# Shaping a nanobody against a Pantoea DUF3225 protein

One isoleucine, on a strand of the DUF3225 domain-containing protein from an unclassified Pantoea, offered a binder both a backbone for hydrogen bonding and a hydrophobic side chain to lean against. This protein was the target, and the binder was a 126-residue nanobody.

Target sequence: MIMNDPKTVREITDIVKAYDKALIENDLDAINAFFLNSEEIVRYGPNENLYGAKAIAAFRAARPAGPKPRSVTAIHVIVTGKDHAIAHTEFFTPDSDKCGRQTQCWSRFPDGWKIIGAHVSYIS

Starting nanobody: QVQLVESGGGLVQAGGSLRLSCAASGRTFGIQVTGWFRQAPGKEREIVGAISNRNGKTYYADSVRGRVTISRDYAQNTVYLQMNSLKPEDTAVYYCAAAPIDYGPYGGPDYYYDYWGQGTQVTVSS

The two are predicted to dock like this:
């Protein structure tokens, strides 16, 4: 099994940056397009558990102001083979000194890379 | 908007020591990693090591492991490269570089770094 192929690591790093840009812009269509359209995926947020792509999309649509702005300070990527990756993002919001952490599990599909699982938390 | 200035290069005899400094100015609070690179004549630029501003962890390339130490003076916004037991093959232009995102423990390739100094020459005589 190939580990951390440099081209694939860079590809995932760029996609994670694109996800962060879509999040900052509150571009709901772009954000939702990163997630696999499946009811089997799971996203754990700081205060919510979301089961399936429909629940994830509904959660984002229900936010009155969208997500808080954030500054990404770290991106750590691990790739196994050519089609699977885990990306860890660390970030801060303007109103807190607490580090936010986001883990995304990515898989390659015929139409591109998709998130199949995600977890967001803050250091308490 | 970040400027980096290296200093401390020069001529040193094999087996000697040298400390390079990388002074940062401008909007330095967003820098997450400072790296040291070197480029010998006719060779590609290579990482020497890096230090994370988030947690102080250091990384060193295998070619220099055990002979170099990277440290930081937060009050002066300066990162140091202490080189010991210098060899003629350490002769190169040494660059410091800074990245706004920490991509992992290995310092990473040069394209992770957005800001670069102009370099300082280190020459190790036999």
């Amino acid at each position: 099994m190939i580990m951390n192929d440099p081209k694939t690591v860079r590809e995932i790093t760029d996609i994670v940056k694109a996800y962060d840009k879509a999040l900052i812009e509150n571009d709901l269509d772009a954000i939702n397009a990163f997630f696999l359209n499946s009811e089997e995926i799971v996203r754990y947020g700081p205060n919510e558990n979301l089961y399936g792509a429909k629940a994830i999309a509904a959660f984002r649509a229900a936010r009155p102001a969208g997500p808080k702005p954030r500054s990404v300070t770290a991106i750590h990527v691990i790739v196994t083979g050519k089609d699977h990756a885990i990306a860890h993002t660390e970030f801060f919001t303007p109103d807190s000194d607490k580090c936010g952490r986001q883990t995304q599990c990515w898989s390659r599909f015929p139409d591109g890379w998709k998130i199949i699982g995600a977890h967001v938390s803050y250091i308490s | 908007q970040v400027q980096l200035v290296e200093s401390g290069g020069g001529l040193v005899q094999a087996g000697g020591s040298l400390r390079l400094s990388c002074a940062a100015s401008g909007r330095t609070f967003g820098i997450q990693v400072t790296g040291w690179f070197r480029q010998a004549p006719g060779k590609e630029r290579e990482i020497v090591g890096a230090i994370s501003n988030r947690n102080g962890k250091t990384y060193y390339a295998d070619s220099v492991r055990g002979r170099v130490t990277i440290s930081r003076d937060y009050a002066q916004n300066t990162v140091y490269l202490q080189m010991n037991s210098l060899k003629p093959e350490d002769t190169a232009v040494y660059y410091c570089a800074a990245a706004p995102i920490d991509y992992g423990p290995y310092g990473g390739p040069d394209y992770y770094y957005d800001y670069w100094g102009q370099g300082t020459q280190v020459t190790v005589s036999s």

All structures and outcomes here were computed, and none reflects a measured affinity. Numbering runs sequentially along each chain, without an antibody scheme.

The isoleucine was target Ile75. In the starting model, the binder's CDR3 loop met its strand through Ile101 and Asp102, and reached a target helix through Tyr103 and Tyr111. Binder Gln32 in CDR1 rested on target Thr73, while binder Arg54 in CDR2 paired with target Glu90. Each mutant carried substitutions in the nanobody and was compared with the parent, the best design up to that point.

## 1. R54M/P100V

Binder Arg54 formed a salt bridge with target Glu90, and Pro100 in CDR3 grazed target Val72 and Thr73. The mutant was predicted to impair binding severely, and no reliable complex emerged. Methionine has no charge to offer glutamate, a plausible cause, although the valine may have contributed.

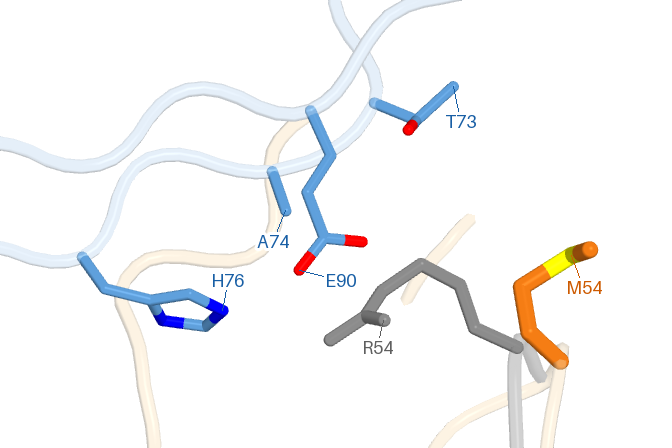
R54M, laid onto the parent's pose near target Ala74 and Glu90, with the old side chain gray, the new one orange and target residues blue. The close-ups each come from a single predicted structure, whose polar contacts are dashed; the discussion ignores those that don't recur across predictions.

## 2. Q32Y/R54Y

Binder Gln32 lay against target Thr73, and Arg54 paired with target Glu90. Predicted affinity was far lower, with the nanobody's placement uncertain. The salt bridge was again impossible, and rigid rings may have fitted poorly where flexible side chains had been.

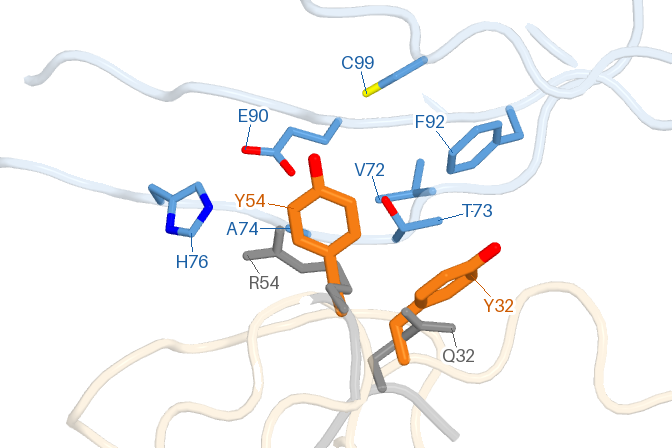
R54Y and Q32Y, with target residues including Thr73, His76 and Glu90.

## 3. I101F/Y103L

Binder Ile101 sat against target Ala74 and Ile75. Tyr103 touched target Thr13, Lys17 and Ile75 and hydrogen-bonded to the lysine. These substitutions were predicted to be very damaging, and no dependable pose was found. Both side chains were hydrophobic, but phenylalanine may have been too large, and leucine lacks a hydroxyl for the lysine.

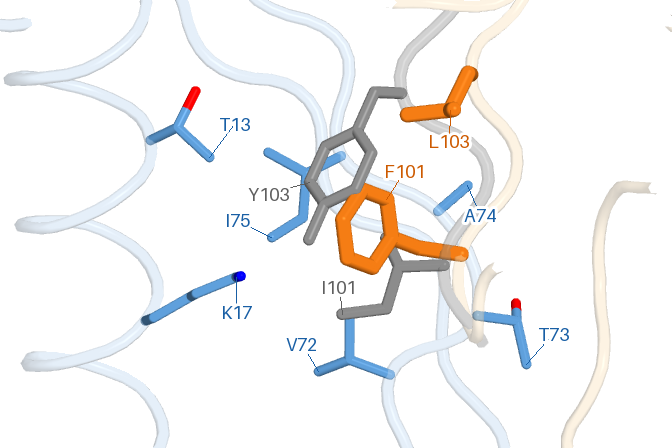
I101F and Y103L, laid onto the parent's pose by target Thr13, Lys17, Ala74 and Ile75.

## 4. P100E/Y111H

Binder Pro100 skimmed target Val72 and Thr73, while Tyr111 rested on target Arg10. The pair was predicted to be tolerated, with essentially no change, and the parent was kept. Glu100 remained peripheral and His111 still met the arginine, suggesting that a smaller ring could preserve this contact.

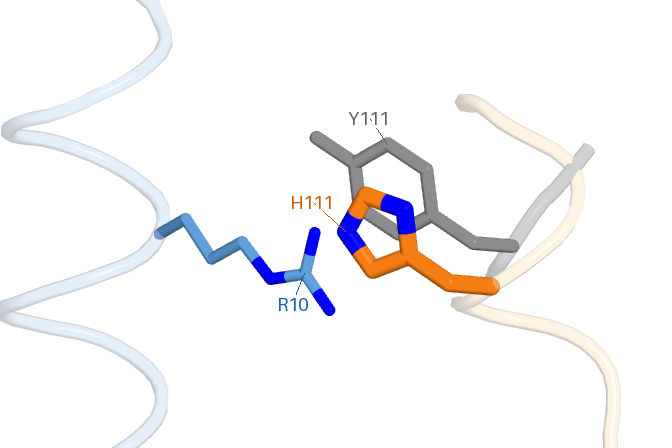
Y111H beside target Arg10.

## 5. G30R/P100E

Binder Gly30 in CDR1 had no lasting target contact, and Pro100 only brushed target Val72 and Thr73. This mutant was predicted to improve binding and became the parent. Arg30 found no steady partner and Glu100 stayed marginal, so the contacts did not explain the gain.

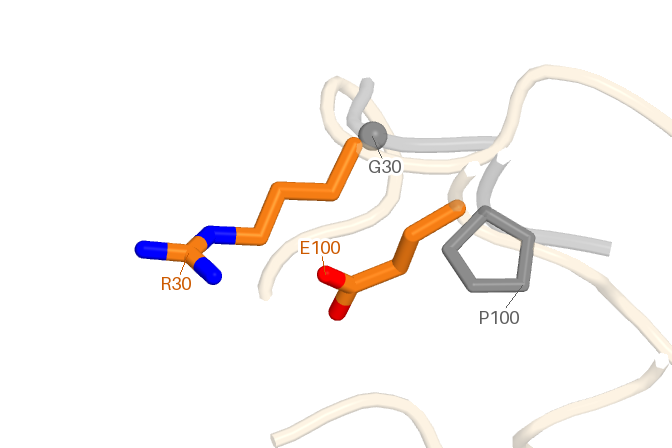
P100E and G30R, with no target residue close enough to draw.

## 6. S52R/Y106N

Neither binder Ser52 in CDR2 nor Tyr106 in CDR3 engaged the target consistently. Predicted affinity was about the same, and neither substitution was adopted. Arg52 just reached target His76 and Asn106 made no steady contact, so both positions seemed peripheral in this parent.

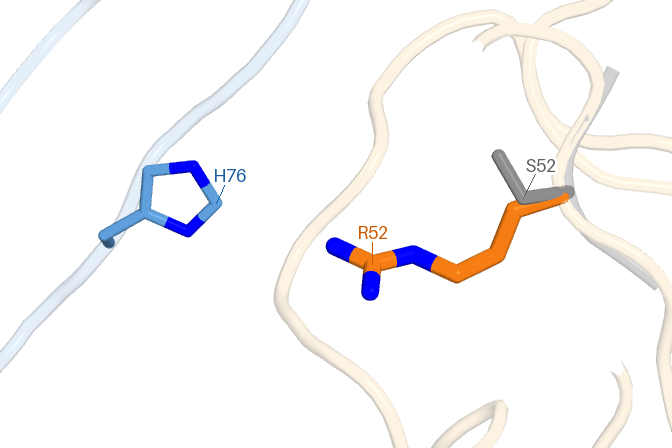
S52R near target His76.

## 7. D102T/Y111R

The backbone of binder Asp102 hydrogen-bonded to the backbone of target Thr73 and Ile75, and Tyr111 lay on target Arg10. The changes were expected to hurt badly, and the model gave no trustworthy arrangement. Arg111 would have put like charges together. Threonine retains the backbone groups, but its branched side chain might have altered the loop shape that presented them.

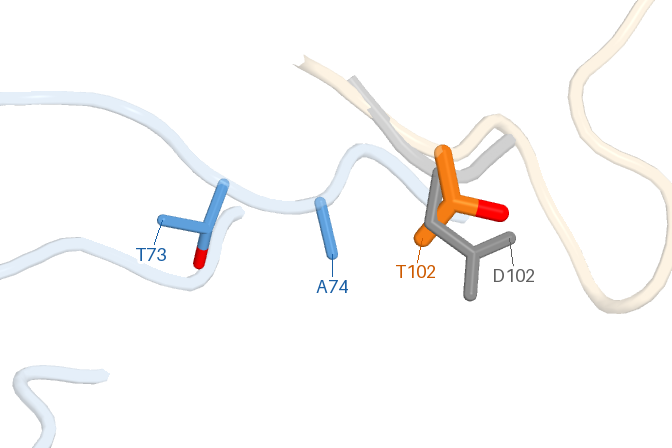
D102T beside target Thr73 and Ala74.

## 8. G107N/P109Y

Binder Gly107 and Pro109, both in CDR3, lacked steady target contacts. Their replacement was predicted to be strongly advantageous, and this mutant took over as parent.

Tyr109 settled against target Pro6, while Asn107 made no lasting contact. Binder Tyr106 now hydrogen-bonded to target Asn4 and touched target Val9, and Arg54 gained contact with target Ala74, although Tyr103 lost its packing against target Lys17. Aromatic rings stack well on proline, and exchanging a glycine and a proline may also have reshaped the loop. Neither substitution was tested alone.

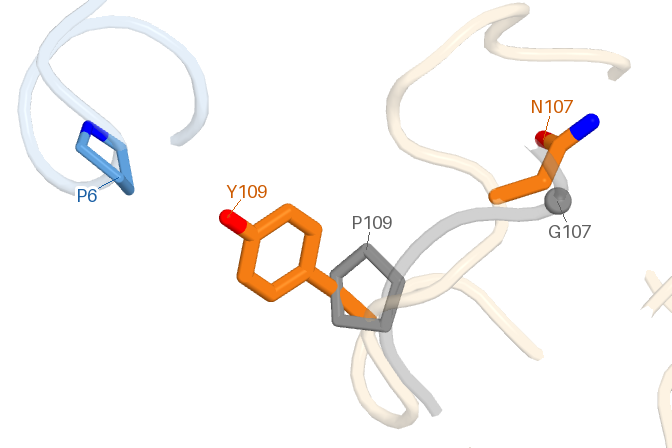
P109Y and G107N, with target Pro6.

## 9. Y111F/Y112W

Binder Tyr111 contacted target Arg10, and in this parent Tyr112 leaned on target Thr13. Predicted affinity fell sharply. Phe111 kept the arginine contact, and Trp112 touched target Arg10 and Thr13 and hydrogen-bonded to target Asp14. However, binder Arg54 and Asp102 lost their packing on target Ala74, and Tyr106 lost its bond to target Asn4. The larger ring may have won local contacts by displacing the rest of the interface.

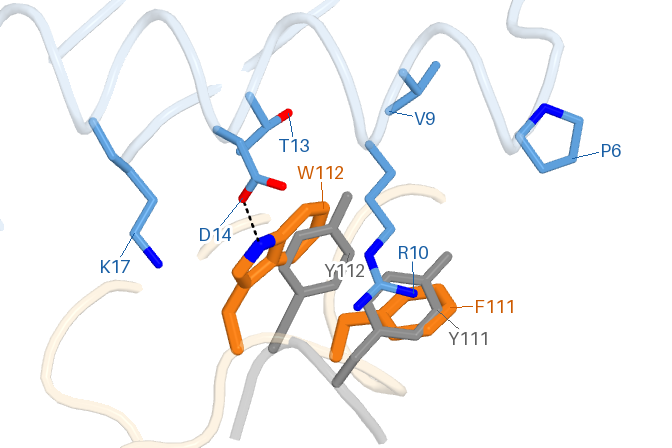
Y112W and Y111F, with target residues including Arg10, Thr13 and Asp14.

## 10. N55D/G108I

Binder Asn55 in CDR2 and Gly108 in CDR3 had no regular partners on the target. The substitutions were expected to help, and both were carried forward in a new parent. Neither new side chain made steady contact, leaving the gain unexplained, though replacing glycine might have steadied the loop.

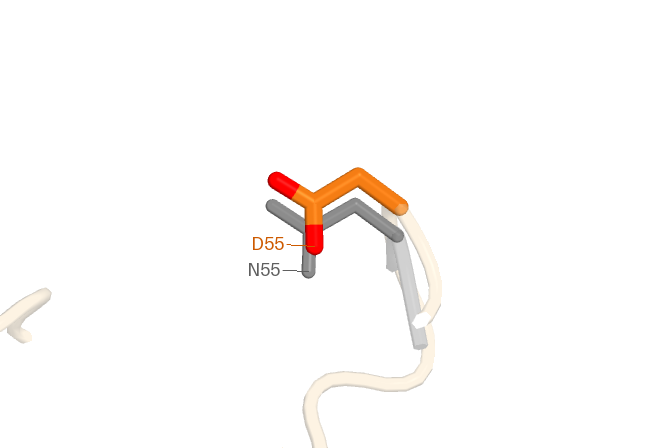
N55D, with no target residue near enough to appear.

## 11. I101Y/Y111E

Binder Ile101 now fitted against target Val72, Ala74 and Ile75, and Tyr111 still met target Arg10. This combination was predicted to impair binding greatly.

Glu111 did form a salt bridge with the arginine. Tyr101 kept target Val72 and Ile75 but traded Ala74 for Lys17, which binder Tyr103 also lay against again. Meanwhile binder Tyr106, Tyr109 and Tyr112 lost their packing on target Val77, Pro6 and Thr13, respectively. A new charge pair apparently could not compensate for a loop that sat less well overall.

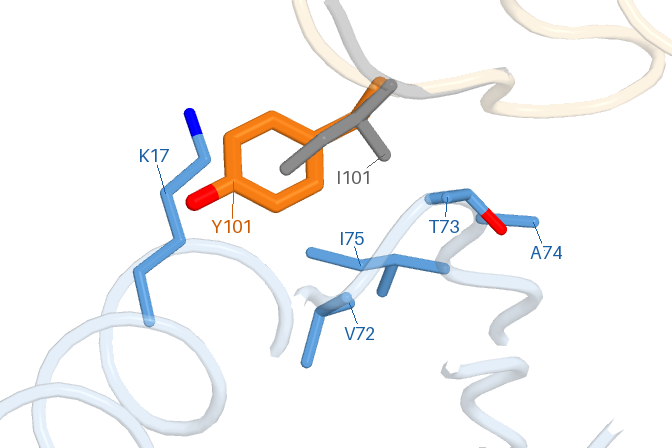
I101Y among target Lys17, Val72, Ala74 and Ile75.

## 12. I101L/D102S

Binder Ile101 covered target Val72, Ala74 and Ile75, while Asp102 touched target Ala74 and paired with the strand's backbone. Predicted affinity was much lower, and no convincing complex formed. Leucine matches isoleucine in size but branches differently, and serine drops aspartate's charge. Either might have disturbed a closely fitted stretch of loop.

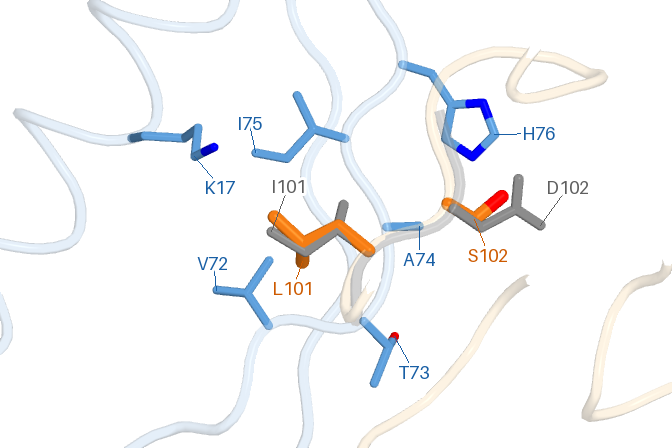
I101L and D102S along target Val72, Thr73, Ala74 and Ile75.

## 13. I101L/Y103G

Binder Ile101 lay on the target strand, and Tyr103 spanned target Thr13 and Ile75 while hydrogen-bonding to target Lys17. The pair was predicted to be highly damaging, leaving the binding mode unresolved. Glycine removed the whole ring that linked helix and strand, probably a serious loss whatever the leucine did.

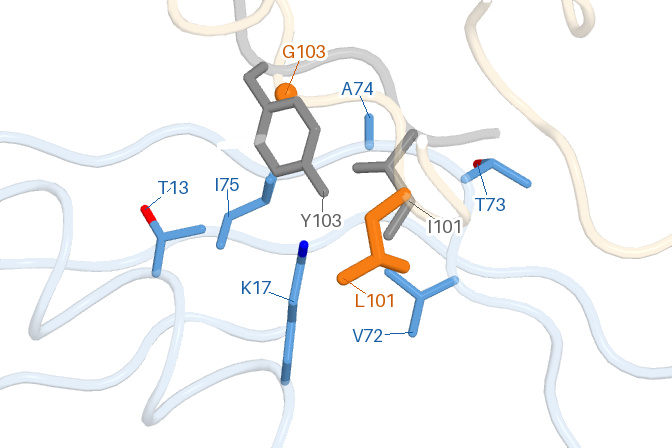
I101L and Y103G, with target Thr13, Lys17, Ala74 and Ile75.

## 14. Q32G/Y103R

Binder Gln32 touched target Thr73, and Tyr103 contacted target Thr13, Ile75 and Lys17. A large loss of binding was predicted, with no credible pose. Glycine left no side chain for the threonine, and arginine would have brought positive charge close to the lysine.

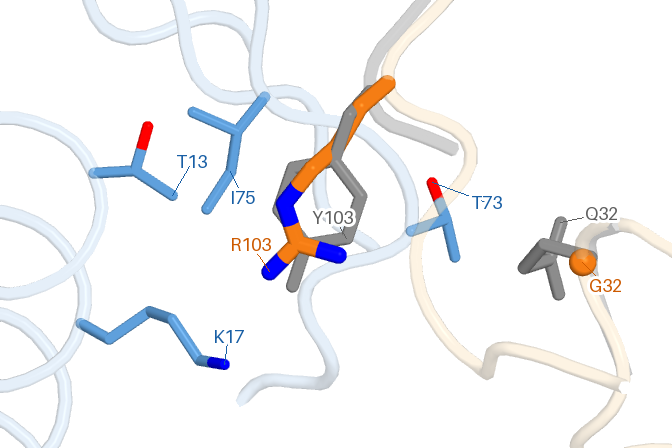
Y103R and Q32G, laid onto the parent's pose near target Thr13, Lys17, Thr73 and Ile75.

## 15. R30E/Y111H

By now binder Arg30 lightly brushed target Ser71, while Tyr111 remained on target Arg10. The mutant was expected to hurt binding. Glu30 had no steady contact, and His111 stayed on the arginine. Histidine had appeared tolerable in mutant 4, which cast suspicion on the charge reversal, but the parent and the accompanying substitution both differed.

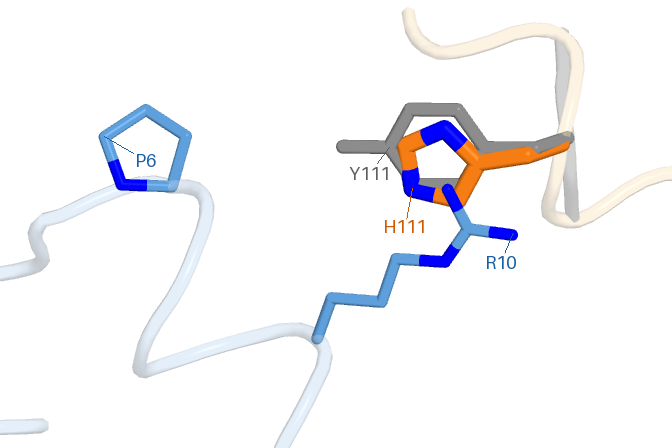
Y111H with target Pro6 and Arg10.

## 16. R54I/Y112G

Binder Arg54 lay on target Ala74 and formed its salt bridge with target Glu90, and Tyr112 touched target Thr13. Predicted affinity was lower. Ile54 only grazed target Thr73 and Ala74, Gly112 made no lasting contact, and binder Tyr109 left target Pro6. The lost charge pair and the lost ring contacts could each have contributed.

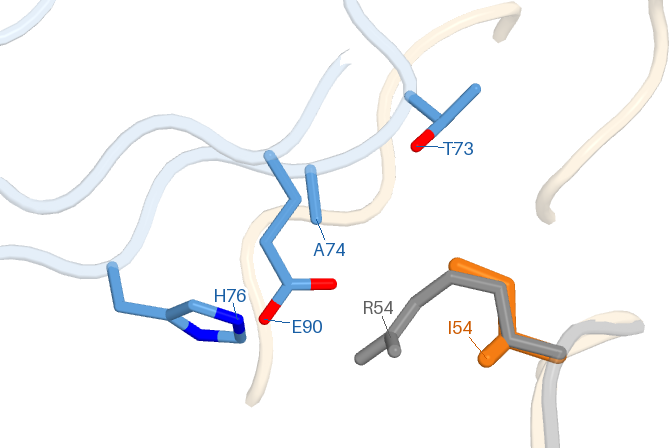
R54I near target Thr73, Ala74, His76 and Glu90.

## 17. E100L/Y109I

Binder Glu100 skimmed target Val72 and Thr73, and Tyr109 rested on target Pro6. These substitutions were predicted to impair binding. Leu100 was just as peripheral, but Ile109 failed to hold the proline. Binder Tyr106 also lost its hydrogen bonds to target Asn4 and the backbone of target Val77, and Arg54 lost target Ala74. This partly reversed the gains of mutant 8, suggesting that the ring at 109 helped seat the loop.

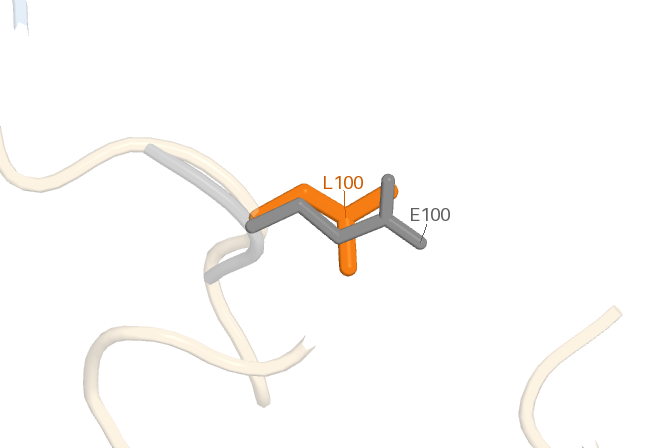
E100L, with no target residue within drawing range.

## 18. I101Q/Y111I

Binder Ile101 contacted target Val72, Ala74 and Ile75, and Tyr111 lay against target Arg10. The mutant was expected to hurt severely, and its position on the target could not be established. Glutamine put a polar amide on a hydrophobic patch, while isoleucine offered the arginine no flat ring. Either could have been responsible.

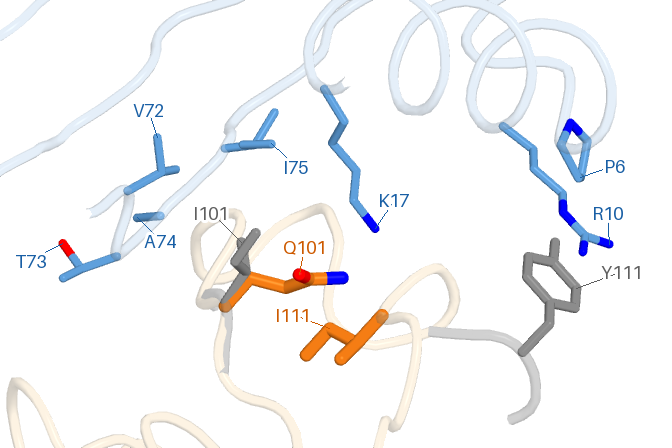
I101Q and Y111I, laid onto the parent's pose with target Arg10, Val72, Ala74 and Ile75.

## The final design

Mutant 10 was the best overall, combining G30R/N55D/P100E/G107N/G108I/P109Y. Its modelled interface was confident, and its predicted affinity was far higher than that of the starting nanobody.

Final nanobody: QVQLVESGGGLVQAGGSLRLSCAASGRTFRIQVTGWFRQAPGKEREIVGAISNRDGKTYYADSVRGRVTISRDYAQNTVYLQMNSLKPEDTAVYYCAAAEIDYGPYNIYDYYYDYWGQGTQVTVSS

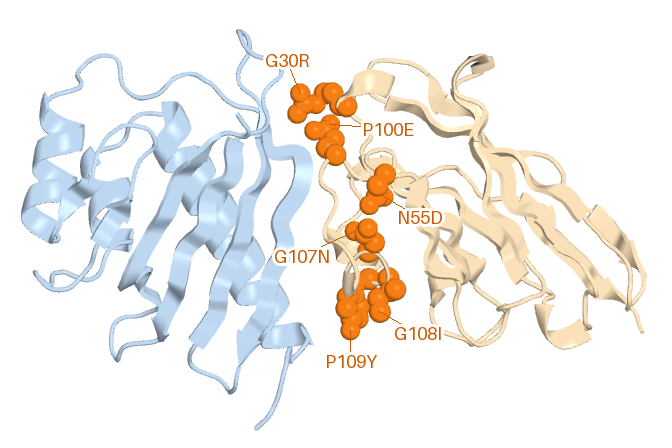
The whole final complex, with the target pale blue, the binder pale orange and side chains that differ from the start as orange spheres.

## What this target wants from a binder

The predictions favored keeping the CDR3 core intact: compact, hydrophobic Ile101 on target Val72, Ala74 and Ile75; Asp102 with its backbone paired to the strand; and Tyr103, with a ring for target Thr13 and Ile75 and a hydroxyl for target Lys17. Every mutant that altered this core fared far worse in prediction. Outside CDR3, the models favored a long, positive side chain at binder position 54 for target Glu90, and retained Gln32 on target Thr73.

Around that core, they favored tyrosines. Binder Tyr109 met target Pro6, Tyr111 met target Arg10, Tyr112 met target Thr13, and Tyr106 reached target Asn4, Val9 and Val77. Of the adopted substitutions, only P109Y made a firm contact of its own, so positions with little or no contact were also worth varying.

The predictions argued against extra bulk at binder positions 101 and 112, stripping contact residues to glycine, and placing positive charge beside target Arg10 or Lys17. A new hydrogen bond or salt bridge did not pay when contacts elsewhere were lost. Since every substitution came with a partner, these preferences for single positions remained inferences.